# Side-chain replacements in a minibinder against a BCE-2095-like N-terminal domain-containing protein

The target is the BCE-2095-like N-terminal domain-containing protein from Opitutae.

Target sequence: MEIDAQDAFEIIFFENLLKKDSKNPETLELLGGLYSKYEMVNQALRIDRRLARISPQNPRVQYNLACTLCLLGRKREALESLRKAIELGYDDRNWLIQDSDLNSLKNHPEFQSLVEACGQSL

Starting binder sequence: MKSYMELGEEHGLIIAKEAKDPSLAIKYYKRLVKMFKEAEKKGISKEKAVKLLDEIIKEYRKEN

A model of the two together, with the target as the first chain:
Amino acid sequence: MEIDAQDAFEIIFFENLLKKDSKNPETLELLGGLYSKYEMVNQALRIDRRLARISPQNPRVQYNLACTLCLLGRKREALESLRKAIELGYDDRNWLIQDSDLNSLKNHPEFQSLVEACGQSL
Amino acid sequence: MKSYMELGEEHGLIIAKEAKDPSLAIKYYKRLVKMFKEAEKKGISKEKAVKLLDEIIKEYRKEN
Repeated sequence: MEIDAQDAFEIIFFENLLKKDSKNPETLELLGGLYSKYEMVNQALRIDRRLARISPQNPRVQYNLACTLCLLGRKREALESLRKAIELGYDDRNWLIQDSDLNSLKNHPEFQSLVEACGQSL
Repeated sequence: MKSYMELGEEHGLIIAKEAKDPSLAIKYYKRLVKMFKEAEKKGISKEKAVKLLDEIIKEYRKEN
């Protein structure tokens, strides 16, 4: 996959910024998004795991981790992170159904149960 | 001669390497990107674009 020239520079910029402050959530989120955009899945996983340690109660962080794990074929771990995201309040059921990163889970009974739980008031 | 993008990248790396506050660094990086893209789009000379980039770095260093 070809990386857009500006995006390639942004990766370098955010990587240098992380050398100065390895735990800044905004930098990690922006860099993780760029890695995911270009299918740099192993690099995205390293970012997503760090974010999950820093911000374990953020449903978007748990959702992104689930997506990355799913793309790596780590389905059991992906389902666990997705369950955490929904328990923490992730409620965009339409995107959950449509997100191609989760395609390999779509026929799994636990995924179908999580879709039903998504957006329910508990 | 360096492209607008290469000039922007050089100045952007200064922001990253001198950063003390990531949010401030990201703020100034975004200003820098907006400026060099507008300079390229409007055909502002590269010499003038460098002066504008240098001013962004000067402001960053005062706030940083």

All structures and effects described here are computed predictions, and none has been measured.

## Binder positions near target F9, L17 and E26

The A25G mutant is predicted to bind about as well as the starting design. Binder A25, on helix 2, rests against target L17, whereas glycine only grazes target F13. The alanine methyl group seems to contribute little, but removing it brings no advantage, and A25 stays.

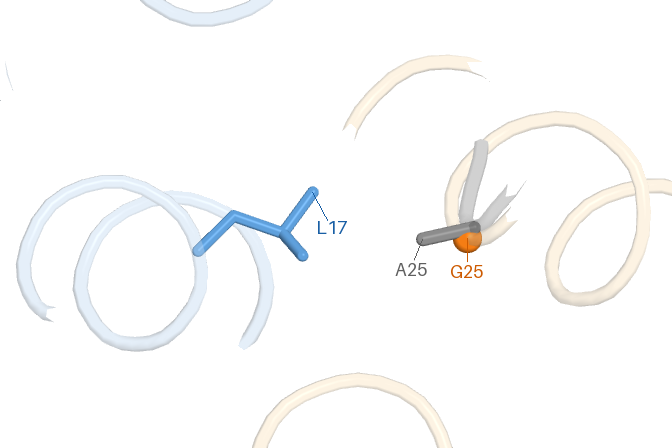
Binder A25G beside target L17, with the old side chain in gray, the new one in orange and target residues in blue. Each close-up shows one of several predicted models, with close polar atoms joined by dashes; the discussion ignores those that don't recur across predictions.

For the A19I mutant, predicted affinity declines sharply from that of the starting design. Binder A19 lies in the loop between helices 1 and 2, in marginal contact with target L17 and K20. With isoleucine the binder cannot be placed reliably, possibly because a β-branched side chain suits this turn poorly.

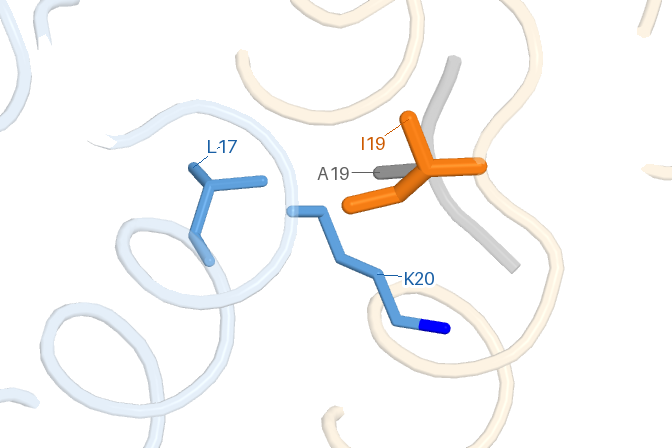
Binder A19I with target L17 and K20.

Relative to the starting design, modelled binding of the L13F mutant is essentially unchanged. Binder L13, on helix 1, lies against target F9, which the new phenylalanine hardly reaches. This packing therefore appears dispensable here, though leucine is retained.

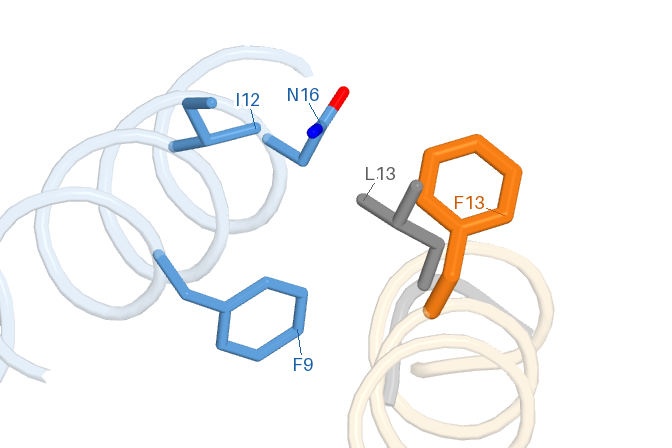
Binder L13F with target F9, I12 and N16.

The predicted grip on the target loosens in the S23D mutant. Binder S23, early in helix 2, hydrogen-bonds to target E26, while the mutant has no dependable bound arrangement. Aspartate lacks the hydroxyl donor and would bring a negative charge near that glutamate, which may account for the loss.

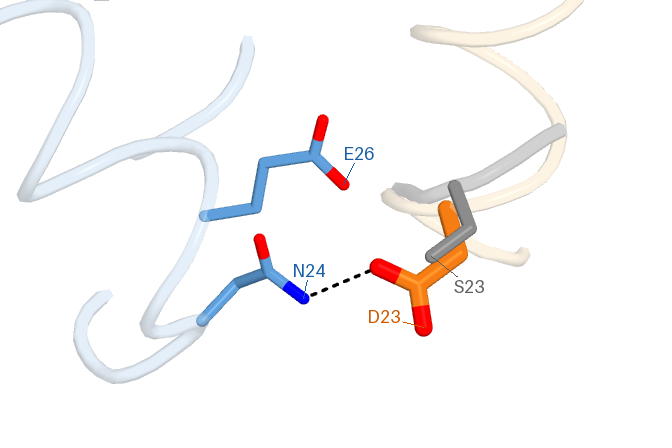
Binder S23D with target N24 and E26.

The expected effect of A25I on affinity is strongly detrimental. Alanine fits against target L17, but with isoleucine the geometry of the complex becomes uncertain. Since glycine is tolerated, lack of room is the likely cause.

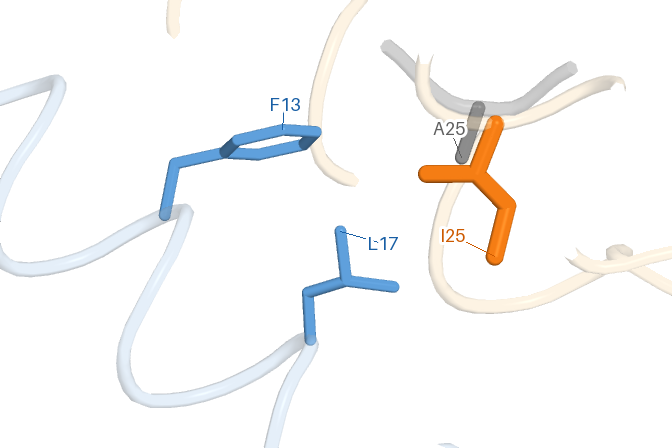
Binder A25I with target F13 and L17.

On the A25M mutant, the computed verdict is unfavorable. The contact of alanine with target L17 again gives way to an ill-defined complex. Methionine is probably also too large, although its flexibility may explain why it costs less than isoleucine.

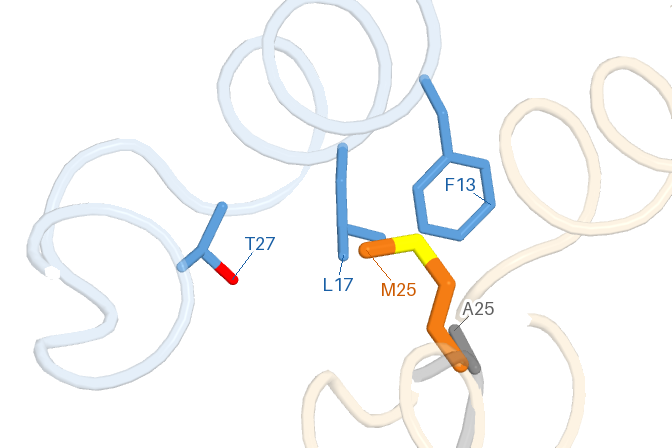
Binder A25M laid onto the earlier design's pose, with target F13, L17 and T27.

For the I26W mutant, predicted affinity falls. Binder I26, on helix 2, nestles among target F14, L17 and E26. No trustworthy placement emerges for the mutant, so it is only an inference that the indole ring overfills this largely hydrophobic site.

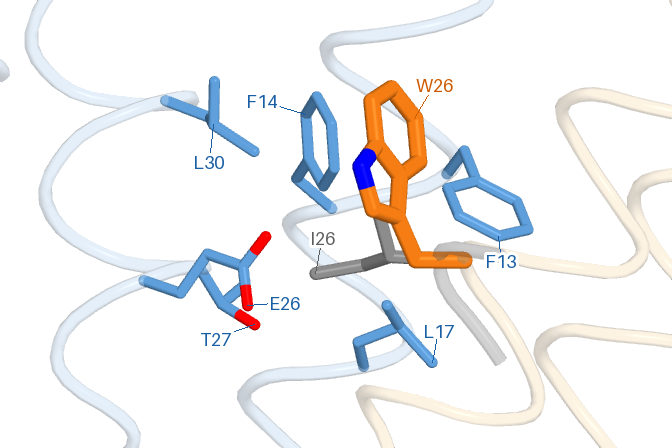
Binder I26W with target F13, F14, L17, E26, T27 and L30.

Compared with the starting design, still the best design so far, modelled binding deteriorates with I26V. Valine is one carbon smaller and may fall short of the surface that isoleucine covers on target F14, L17 and E26, though its own contacts cannot be assigned. Together with the tryptophan result, this suggests a site that is selective for size and shape.

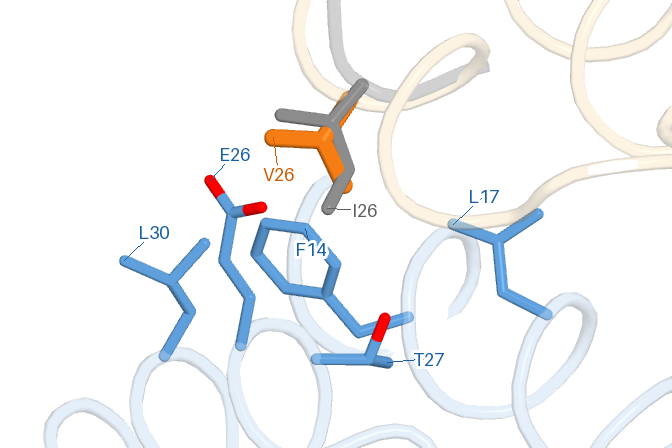
Binder I26V with target F14, L17, E26, T27 and L30.

## Binder positions near target Q6, F9 and E26

The predicted grip of the E9Q mutant tightens greatly, and it becomes the best design so far. Binder E9, on helix 1, leans on target F9; glutamine keeps that contact and adds a hydrogen bond to target Q6. Elsewhere, binder M5 now meets target A5, and binder Y29 gains a hydrogen bond to target Q6 as binder K37 loses its own.

An amide can donate hydrogen bonds as well as accept them, which plausibly lets binder Q9 organize this polar cluster. Removing a negative charge near an acidic stretch of the target may also help. E9Q is carried forward.

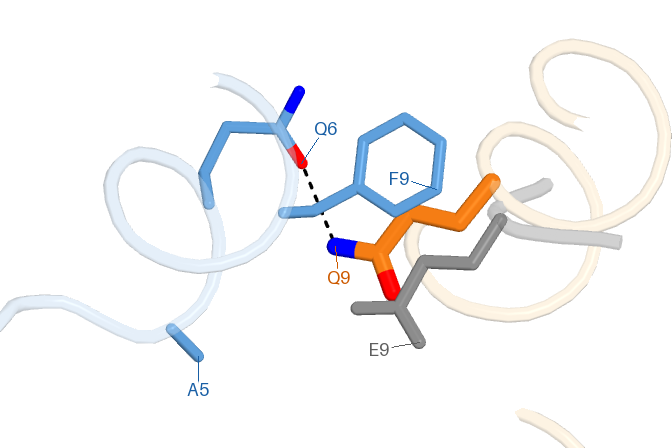
Binder E9Q with target A5, Q6 and F9.

The computed effect of adding S23Y to the E9Q design is severely detrimental. In this background binder S23 only brushes target N24 and E26. Tyrosine settles against target E26, but binder Q9 loses its hydrogen bond to target Q6, and binder I26 loses contact with target L30. The bulky ring may shift the whole binder, gaining a local contact at the expense of more valuable ones.

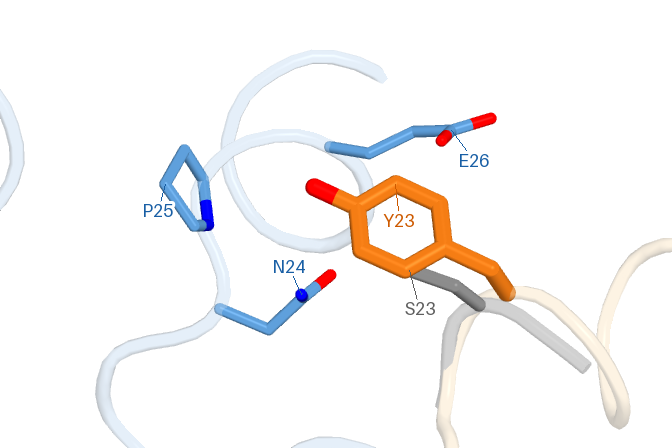
Binder S23Y with target N24, P25 and E26.

The G12P mutant is predicted to bind far more weakly than the best design so far. Binder G12 sits within helix 1, just in reach of target F9 and F13, and the proline mutant finds no well-defined position on the target. Proline lacks the backbone NH needed for helical hydrogen bonding, so it may distort the helix or crowd the aromatic rings.

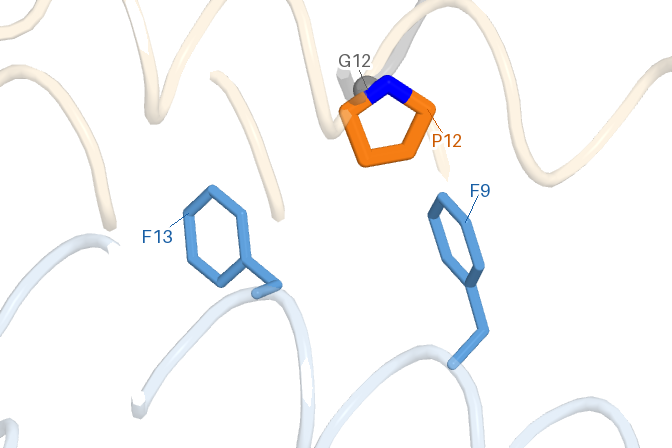
Binder G12P with target F9 and F13.

For the Q9S mutant, computed affinity drops steeply. Serine still touches target F9 but makes no hydrogen bond to target Q6. Also lost are the packing of binder M5 on target A5, that of binder L13 on target F9, and the hydrogen bond from binder Y29 to target Q6. A neutral polar group is apparently not enough without the reach of glutamine.

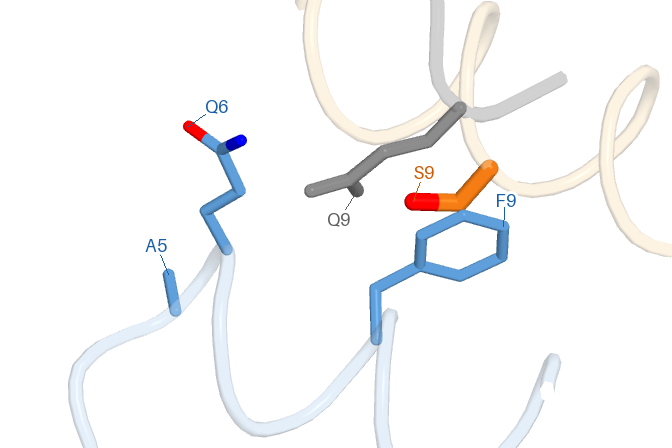
Binder Q9S with target A5, Q6 and F9.

Against the best design so far, modelled binding deteriorates greatly with K30E. Binder K30, on helix 2, makes slight contact with target E26, whereas glutamate has no persistent partner. The hydrogen bond of binder Q9 to target Q6 disappears, as does the contact of binder I26 with target L30. Repulsion between the glutamates could displace the binder, so charge may matter even where direct contact is minimal.

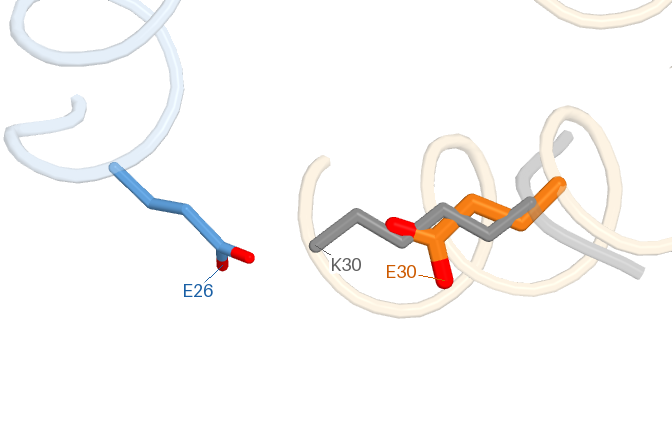
Binder K30E with target E26.

## Binder positions near target N16, K20 and N24

The predicted grip of the K17M mutant is neither tighter nor looser than that of the E9Q design. Binder K17, late in helix 1, hydrogen-bonds to target K20 through the backbone, and methionine does the same. The side chain thus seems to matter little, and lysine stays.

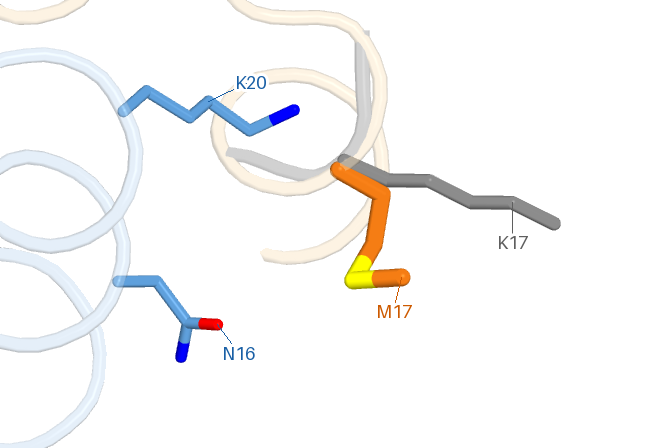
Binder K17M with target N16 and K20.

The expected effect of A16M on affinity is beneficial, making E9Q/A16M the best design so far. Binder A16, on helix 1, contacts target F13; methionine extends across target I12, F13 and N16 and forms a backbone hydrogen bond with target K20. Binder S23 also gains a hydrogen bond to target N24. The long, flexible side chain probably covers nonpolar surface beyond the reach of alanine. Both replacements are carried forward.

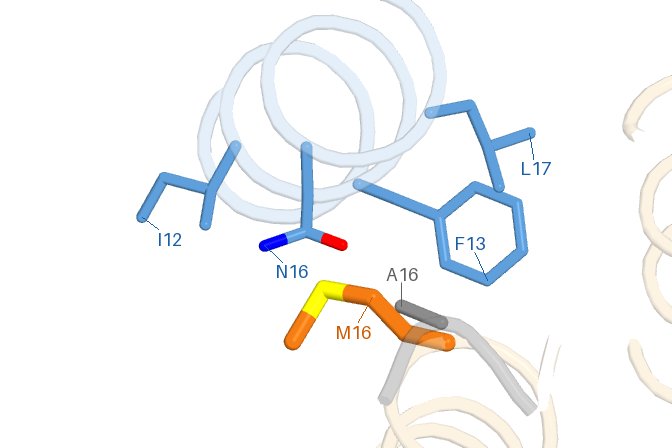
Binder A16M with target I12, F13, N16 and L17.

When A19M is added to E9Q/A16M, the computed verdict is unfavorable. In this background binder A19 rests against target K20 and forms a backbone hydrogen bond with it. Methionine contacts target L17 and K20 but lacks that bond, and binder M16 parts from target I12. As with isoleucine, extra bulk seems to disturb the seating of the loop.

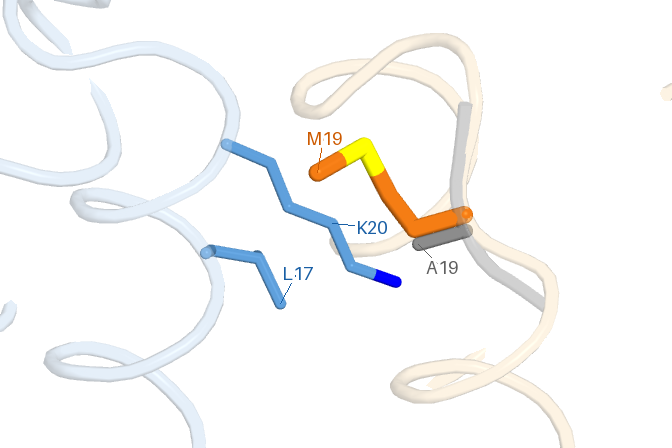
Binder A19M with target L17 and K20.

For the S23N mutant, predicted affinity holds steady. Asparagine preserves the hydrogen bond that serine makes to target N24, and serine is retained. Alongside aspartate and tyrosine, tested in earlier backgrounds, this suggests a preference for a compact, uncharged polar residue.

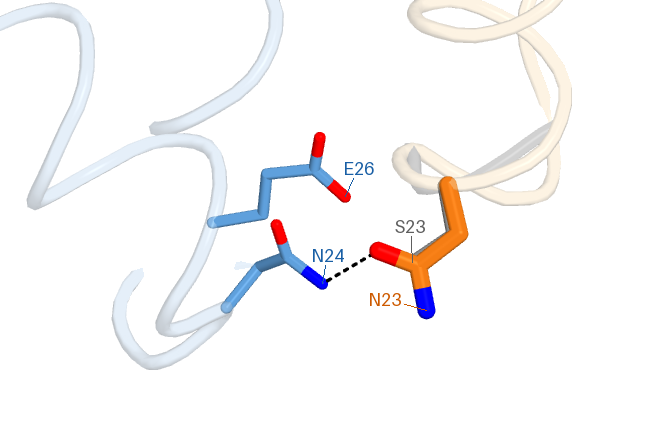
Binder S23N with target N24 and E26.

## The interface as a whole

The best design overall is E9Q/A16M. It is predicted to bind far better than the starting design, and its interface is modelled with confidence.

Final binder sequence: MKSYMELGQEHGLIIMKEAKDPSLAIKYYKRLVKMFKEAEKKGISKEKAVKLLDEIIKEYRKEN

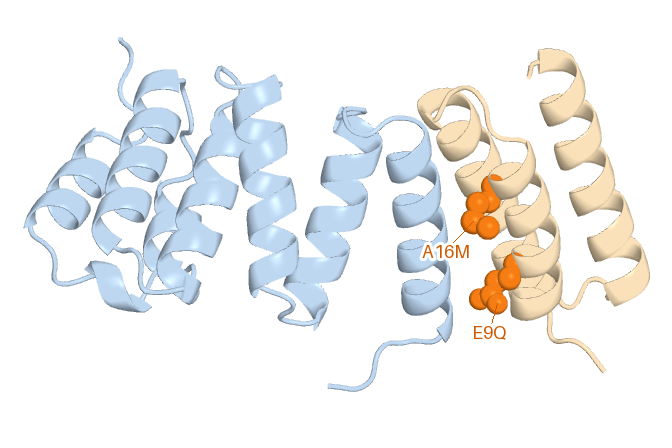
The whole final complex, with the target in pale blue, the binder in pale orange and the side chains that differ from the start (E9Q/A16M) as orange spheres.

The predictions favor a binder that covers the hydrophobic face formed by target F9, I12, F13, F14, L17 and L30. On binder helix 1, they favor a long, neutral amide at position 9 that reaches target Q6, and a flexible nonpolar side chain at position 16. On helix 2, isoleucine at position 26 is preferred to both valine and tryptophan. Binder M5, I15, P22 and Y29 add further packing, and Y29 hydrogen-bonds to target Q6 and E10, but no mutant tests these positions.

At the polar edge, the predictions favor serine or asparagine at binder position 23, next to target N24, and lysine at position 30, which forms a salt bridge with target E26 in the final design. Binder positions 13 and 17 tolerate phenylalanine and methionine, respectively. The changes to avoid in the binder, as modelled, are acidic residues at positions 23 and 30, proline at position 12, a short side chain at position 9, and large side chains at positions 19, 23 and 25.